The target is a four helix bundle protein from Cytophagales.

Target sequence: MDDLEKRLKMFMLRCVKVCRTLPKEYEAQHFAHQLIRSSSSAAANFRAVRRGRSQKEFFAKLSVTLEELDESLFWLETIVFTEIVPERRLKELIDEGYQVLKILSKSRKTVSD

Starting minibinder sequence: MLSREEEIADILIEYLKAIAKKGGLKRAKKDVQFFLELMSAYAKNGSTESARRRFKRLKKYFVKRVKRLLEDYEEERR

In silico complex, binder last:
Amino acid sequence: MDDLEKRLKMFMLRCVKVCRTLPKEYEAQHFAHQLIRSSSSAAANFRAVRRGRSQKEFFAKLSVTLEELDESLFWLETIVFTEIVPERRLKELIDEGYQVLKILSKSRKTVSD
Amino acid sequence: MLSREEEIADILIEYLKAIAKKGGLKRAKKDVQFFLELMSAYAKNGSTESARRRFKRLKKYFVKRVKRLLEDYEEERR
Repeated sequence: MDDLEKRLKMFMLRCVKVCRTLPKEYEAQHFAHQLIRSSSSAAANFRAVRRGRSQKEFFAKLSVTLEELDESLFWLETIVFTEIVPERRLKELIDEGYQVLKILSKSRKTVSD
Repeated sequence: MLSREEEIADILIEYLKAIAKKGGLKRAKKDVQFFLELMSAYAKNGSTESARRRFKRLKKYFVKRVKRLLEDYEEERR
């Protein structure tokens, strides 16, 4: 779990870095704003998971983390498909996002049992 | 007030309007197909049941807005 907080923070920071390089055109900036919001929310909610005082609070914060990470991956794939950024540039970031998603999804399932 | 999924659908519609203006309706329809495929994938394979429901709702709102966009575009042609 300790490494996951760092990985999600780094994922968010890499999303911010990608957004800085996007064209200033209206549509690219729309997608960038959404990606920054969702990735930042995922990182922040997971930090709160580490500091939760109850199993109920833990489960709720982890659930939000997963939903925001899913949305982040949706925006990254949208940016690739619309050809704003070539796939090769984002492939590693997207793969990292899915890896973290799998781990967090398993953690959430364990807590719900 | 608008749900998050309605906000996302609106964002994608604004993108499609911009693409249709620059590249025509054929280009916009291609992107619609991609968005539908992506939303379907997340509705089926999302990490939680809540996420799968979110993307199912997103797809519903998006389809409704696309139909309205296409109807408006056809009225302007004539």

All structures and effects on binding described here were computed, and none was measured.

## Variant 1: A41R

The A41R mutant showed enhanced predicted binding and became the parent, the design on which further mutations were made. Ala41, on the binder's second helix, had made no lasting contact. Arginine reached target Glu77 to form a salt bridge, the likely source of the gain, and binder Tyr42 also picked up a hydrogen bond to that glutamate.

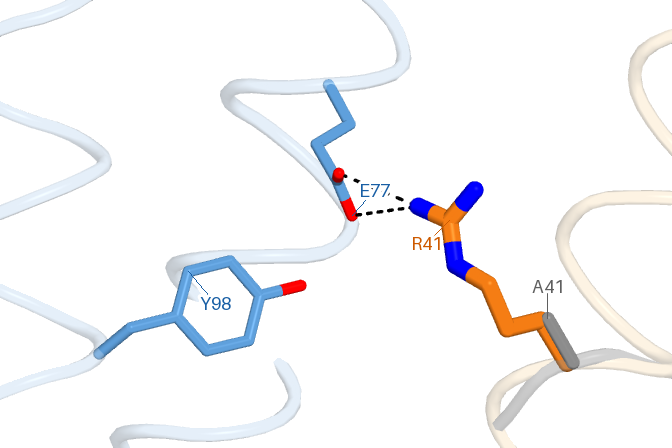
A41R beside target Glu77 and Tyr98, with the old side chain in gray, the new one in orange and target residues in blue. Here and below, any dashes link polar atoms that lie close in one sampled model; some don't hold up in repeat predictions, and the text doesn't count them.

## Variant 2: R27Y+F35Y+L58I

With R27Y+F35Y+L58I, modelled binding suffered badly, and the parent was kept. Binder position 27 lost its hydrogen bond to the backbone of target Thr82, and Tyr35 kept target Thr78 but let go of Thr82. On helix 3, Ile58 no longer reached target Phe74. Each mutation gave something up, so none could be blamed alone.

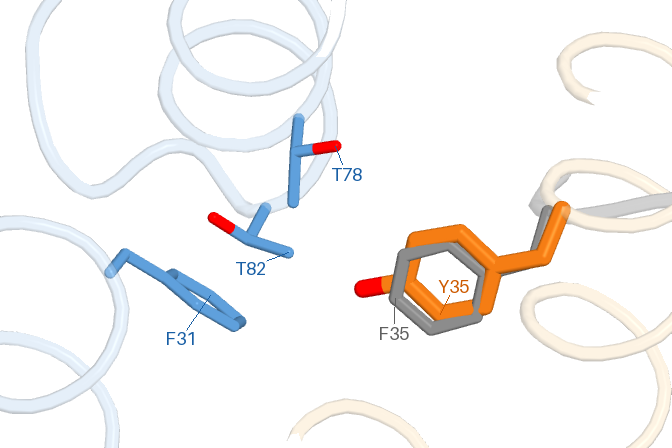
F35Y with target Phe31, Thr78 and Thr82.

## Variant 3: Y15F+Y42H+L58M+R77N

Compared with the parent, Y15F+Y42H+L58M+R77N produced roughly equivalent predicted binding and was not adopted. Binder Phe15 packed where the tyrosine had, suggesting a dispensable hydroxyl. The smaller His42 held target Leu73, Phe74 and Glu77 but lost Asp70 and Tyr98. Met58 only grazed target Phe74, and binder position 77 stayed off the interface.

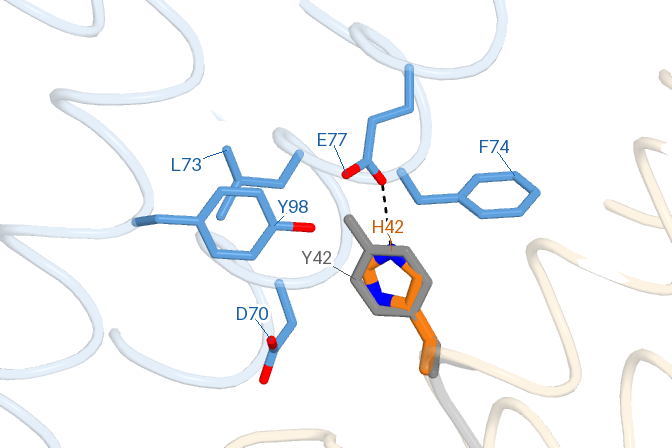
Y42H with target Asp70, Leu73, Phe74, Glu77 and Tyr98.

## Variant 4: I8P+L12I+A18L+Y42T

I8P+L12I+A18L+Y42T was predicted to reduce affinity sharply and was dropped. The binder could not be placed reliably, leaving its new contacts unknown. In the parent, binder Ile8 and Leu12 lay against target Trp75, and Tyr42 against target Phe74. Proline may have disrupted helix 1, and threonine covers far less surface than tyrosine, but neither was tested alone.

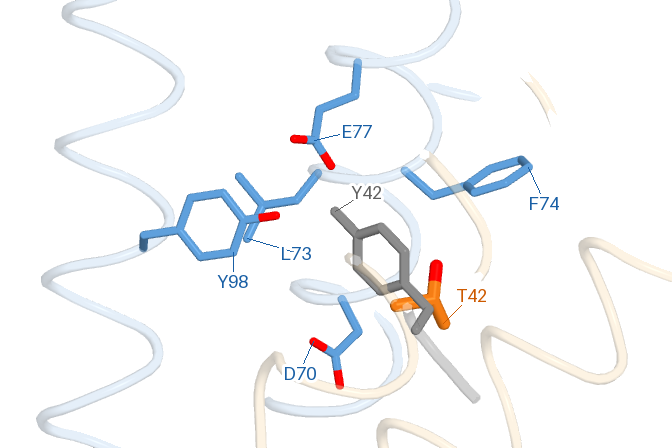
Y42T, laid onto the parent's pose, with target Asp70, Leu73, Phe74, Glu77 and Tyr98.

## Variant 5: I11K+S47Y

Here I11K+S47Y greatly lowered computed binding, and the parent stood. Binder Ile11 had packed against target His30, Phe31 and Gln34, whereas lysine kept only His30. In the binder's loop, Ser47 had hydrogen-bonded to target Asp70 through both backbone and side chain. Tyrosine gave that up and reached toward target Lys102 and Ser105. Either a charge in a hydrophobic patch or bulk in the loop could explain the loss.

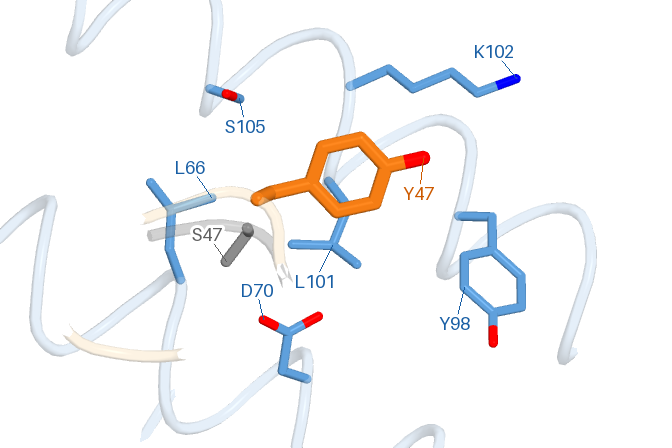
S47Y with target Leu66, Asp70, Leu101, Lys102 and Ser105.

## Variant 6: E7R+E14Q+F55M

Carrying E7R+E14Q+F55M, the binder was expected to bind less readily, and the variant was set aside. On helix 1, Arg7 found no stable partner, while Gln14 settled against target Tyr26. On helix 3, Met55 still touched target Phe74. The contacts do not explain the decline, though losing an aromatic pairing is a possibility.

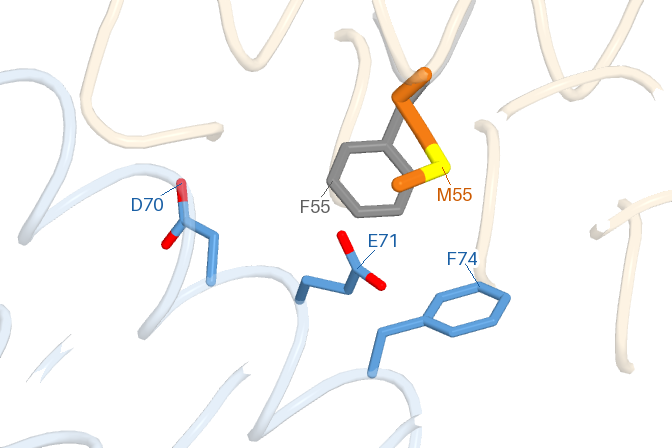
F55M with target Asp70, Glu71 and Phe74.

## Variant 7: I11V+F35I+L38P

The I11V+F35I+L38P mutant showed greatly diminished predicted binding and was discarded. No dependable binding orientation emerged. All the replaced residues had packed against the target, binder Leu38 against target Phe74 and Glu77. Proline within helix 2 is a natural suspect because it cannot donate a helical hydrogen bond, although the smaller Val11 and Ile35 may have contributed.

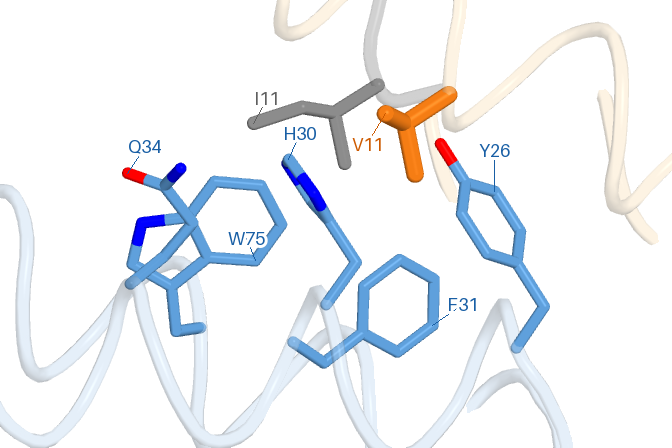
I11V with target His30, Phe31, Gln34 and Trp75.

## Variant 8: Y15F+F35L+Y42H

With Y15F+F35L+Y42H, modelled binding improved, giving a new parent. Binder Phe15 and His42 behaved as in variant 3. Leu35 kept target Thr78 and lost Thr82, while binder Leu12 gained target Phe74 and binder Leu38 gained target Thr78 and Phe81. The smaller residue at 35 may have let these leucines settle closer. Variant 3 also carried L58M+R77N, however, so the comparison does not isolate F35L.

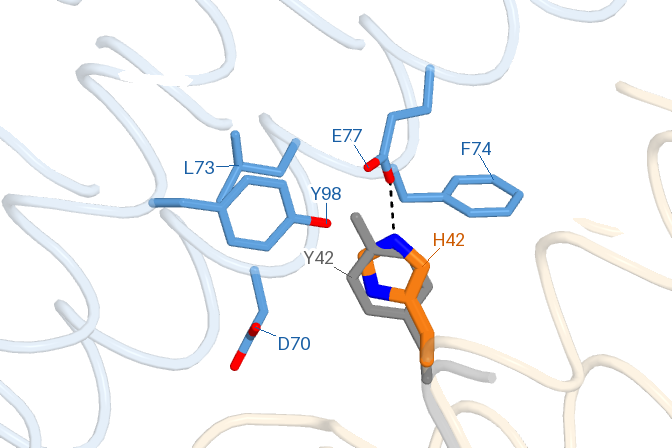
Y42H amid target Asp70, Leu73, Phe74, Glu77 and Tyr98.

## Variant 9: K30R

K30R produced about the same predicted binding as the parent and was not retained. Lysine and arginine at this helix 2 position both formed a salt bridge with target Glu83, so either positive side chain appeared to serve.

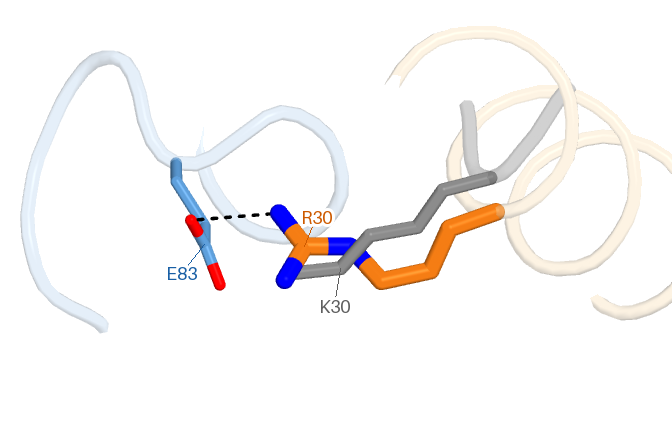
K30R with target Glu83.

## Variant 10: L38I

L38I was predicted to preserve affinity, and the parent kept its leucine. Isoleucine, which branches nearer the backbone, held target Phe74, Glu77 and Phe81 but lost Thr78. Binder Leu12 also slipped off target Phe74, and binder Lys22 lost its salt bridge to target Glu27, apparently at little cost.

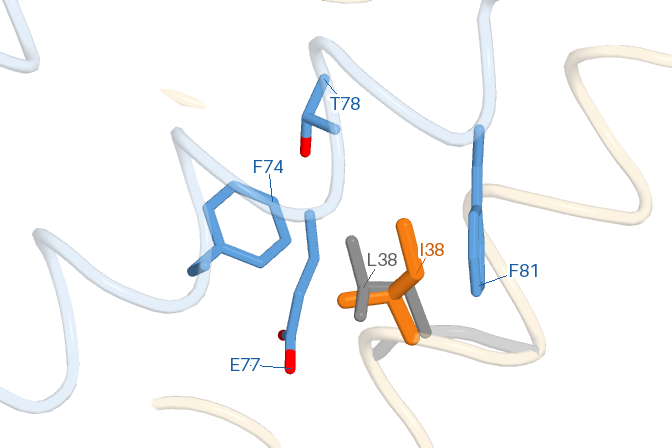
L38I with target Phe74, Glu77, Thr78 and Phe81.

## Variant 11: R4Y

Here R4Y steeply lowered computed binding and was rejected. Arg4, early in helix 1, had formed a hydrogen bond with target Gln34 and a salt bridge with Glu71, despite lying near the target's positive Arg37. Tyrosine hydrogen-bonded to both partners and removed the like-charge pairing, but could not replace the salt bridge, which probably mattered more. Binder Ile11, Leu12 and Lys22 also lost contacts, and new packing elsewhere did not compensate.

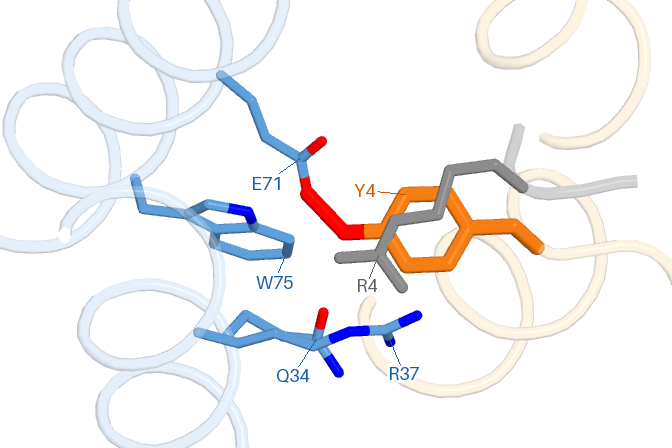
R4Y with target Gln34, Arg37, Glu71 and Trp75.

## Variant 12: F34K+A51S

Carrying F34K+A51S, the binder was expected to bind more readily, and it became the parent. Lys34 still lay against target Phe81, as a lysine's long aliphatic stem allows. On helix 3, Ala51 had merely brushed target Asp70, and serine turned that proximity into a hydrogen bond. That bond is a plausible cause, but the mutations were not separated.

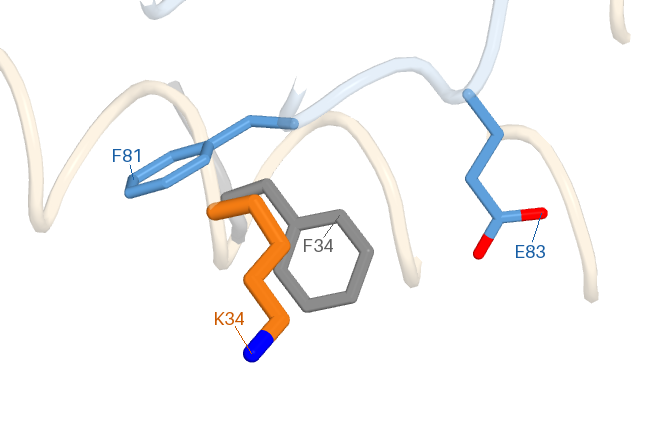
F34K with target Phe81 and Glu83.

## Variant 13: F55H

The F55H mutant showed severely diminished predicted binding and was dropped. Histidine still met target Phe74, but binder His42 lost target Leu73, Ser47 lost its side-chain bond to target Asp70, and Thr48 lost target Leu66. The larger, nonpolar phenylalanine probably supports this whole region, which would also fit the decline of the Met55 variant.

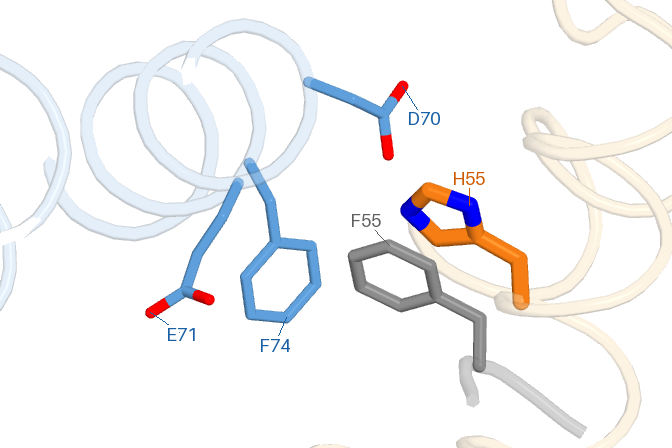
F55H with target Asp70, Glu71 and Phe74.

## Variant 14: S51R

With S51R, modelled binding suffered heavily, so serine stayed. Arginine formed a salt bridge with target Asp70, yet binder Thr48 lost its hold on target Leu66, Glu67 and Arg108. A site that accommodated alanine and serine seemed too tight for arginine, which likely pushed the adjoining loop away.

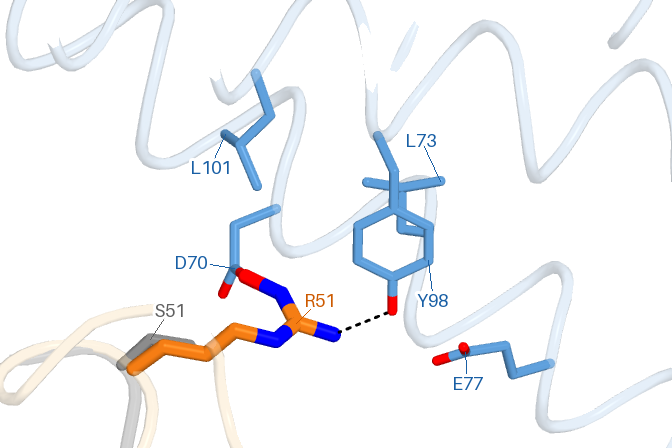
S51R, with the old binder laid onto the new pose, near target Asp70, Leu73, Tyr98 and Leu101.

## Variant 15: R4N+F15Y+R27M+L38Y

R4N+F15Y+R27M+L38Y produced far looser predicted binding than the parent and went no further. The complex was too uncertain to read. Asparagine could not reproduce binder Arg4's salt bridge to target Glu71, nor methionine Arg27's hydrogen bond to target Thr82, and Tyr38 may have crowded helix 2 against the target. Their shares of the loss are unknown.

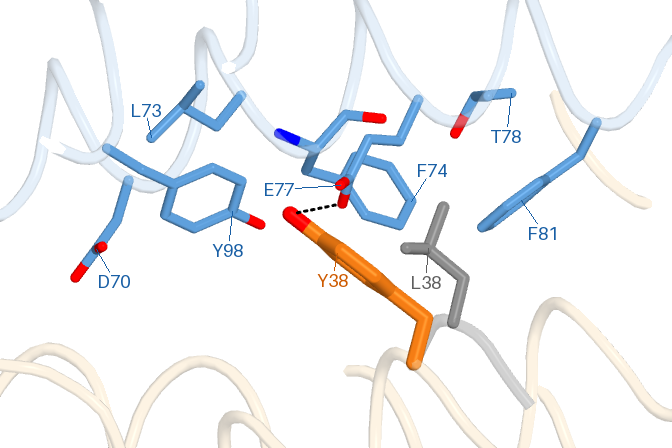
L38Y with target Phe74, Glu77, Thr78 and Phe81.

## Variant 16: K22I+K34L+L38I

K22I+K34L+L38I was predicted to reduce affinity, leaving the parent in place. Binder Ile22 lost the lysine's glancing contact with target Glu25 and Glu27, Leu34 kept target Phe81, and Ile38 again lost target Thr78. Since L38I alone had been neutral in an earlier parent, removing lysines near an acidic surface is the likelier explanation.

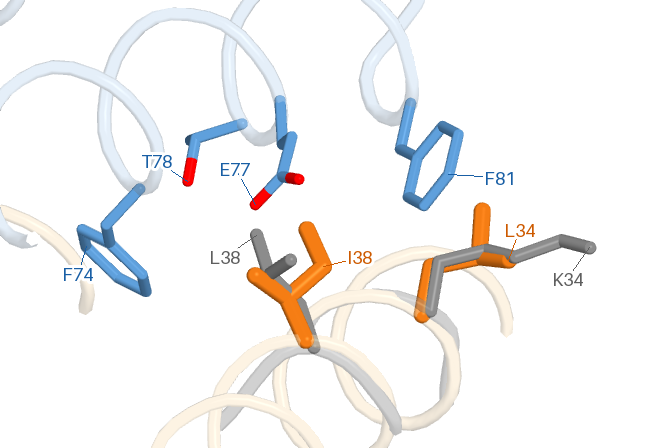
L38I and K34L with target Phe74, Glu77, Thr78 and Phe81.

## Variant 17: E7Q+I8K+R27K+S50K

Here E7Q+I8K+R27K+S50K raised computed binding and was carried forward as the parent. Binder Lys8 preserved the packing on target Trp75 and added a salt bridge to Glu71, which binder Arg54 relinquished. Lys27 kept the bond to the backbone of target Thr82 and also paired with Glu83. Lys50 rested against target Glu67, while Gln7 made no persistent contact. A better match to the target's acidic residues probably helped, though no single mutation can take the credit.

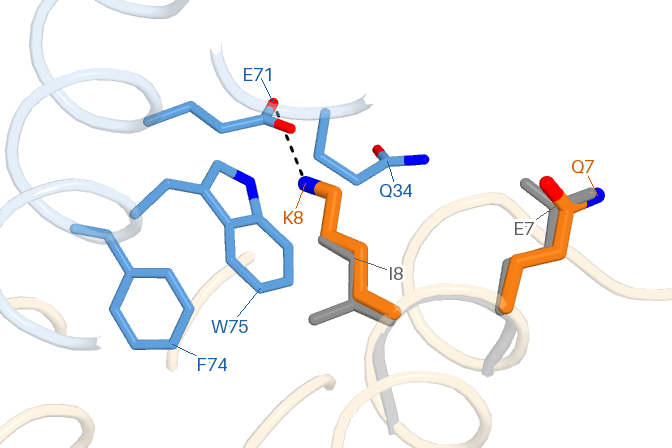
I8K and E7Q with target Gln34, Glu71, Phe74 and Trp75.

## Variant 18: R4K+L12Y+L35Q

Carrying R4K+L12Y+L35Q, the binder was expected to bind much less readily, and the variant was discarded. Binder Lys4 lost target Gln34 and Glu71 while remaining near Arg37, suggesting that charge alone cannot replace arginine's reach and geometry. Tyr12 left target Phe74 and Trp75 for Thr78 and Thr82, and Gln35 traded packing for a hydrogen bond to target Thr78. Any of these could have contributed.

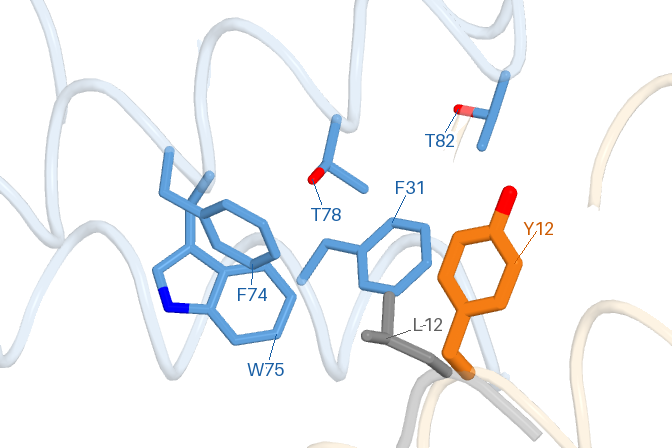
L12Y with target Phe31, Phe74, Trp75, Thr78 and Thr82.

## Variant 19: A18S+L35S+S47A

In the A18S+L35S+S47A mutant, predicted binding was about preserved, and the parent remained. Binder Ser18 added a hydrogen bond to target Glu27, while Ser35 lost the packing on target Thr78 and Thr82. Ala47 gave up the serine's side-chain bonds but kept its backbone bond to target Asp70. Binder Lys27 and Lys34 also parted from target Glu83. These losses were either cheap or offset by gains.

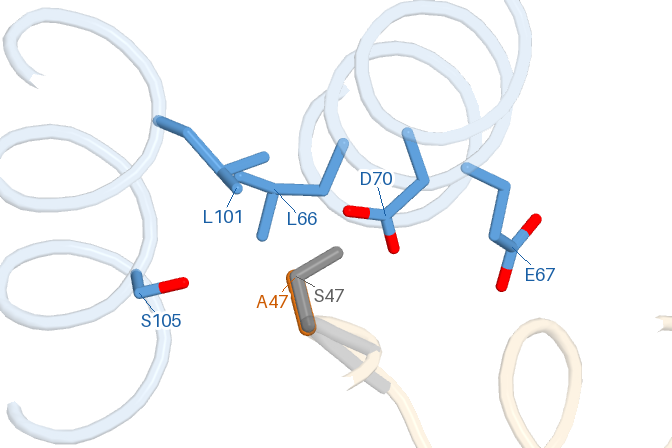
S47A with target Leu66, Glu67, Asp70 and Leu101.

## What the target wants

The best design was variant 17, with predicted binding far better than that of the starting design. It had accumulated E7Q+I8K+Y15F+R27K+F34K+F35L+A41R+Y42H+S50K+A51S.

Final sequence: MLSREEQKADILIEFLKAIAKKGGLKKAKKDVQKLLELMSRHAKNGSTEKSRRRFKRLKKYFVKRVKRLLEDYEEERR

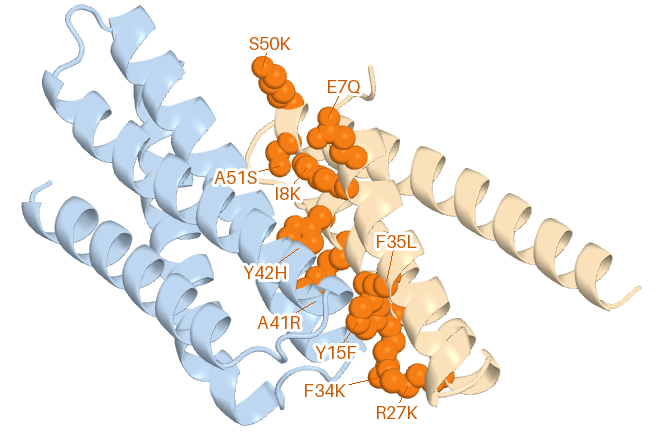
The final complex, with the target in pale blue, the binder in pale orange and side chains that differ from the start as orange spheres.

The predictions favor a hydrophobic centre, with binder Ile11, Leu12 and an aromatic residue at 15 over the patch around target Phe31 and Trp75, and binder Leu38, Phe55 and Leu58 around target Phe74. Position 55 appears to need phenylalanine, whereas 38 accepts isoleucine, 42 works as histidine or tyrosine, and 35 tolerated smaller residues in some combinations.

Around that centre, they favor positive side chains facing the target's glutamates: Arg4 and Lys8 for Glu71, Arg41 for Glu77, and lysines at 27, 30 and 34 for Glu83, with arginine equally acceptable at 30. Near target Asp70 they favor small binder residues, serine at 51 and serine or alanine at 47.

They argue against replacing binder Arg4 or Phe55 and against bulk at 51, even when it brings a salt bridge. With less certainty, because the mutations came in groups, they also discourage prolines in the interface helices, lysine at 11, tyrosine at 12, 38 or 47, and removing the lysines at the rim.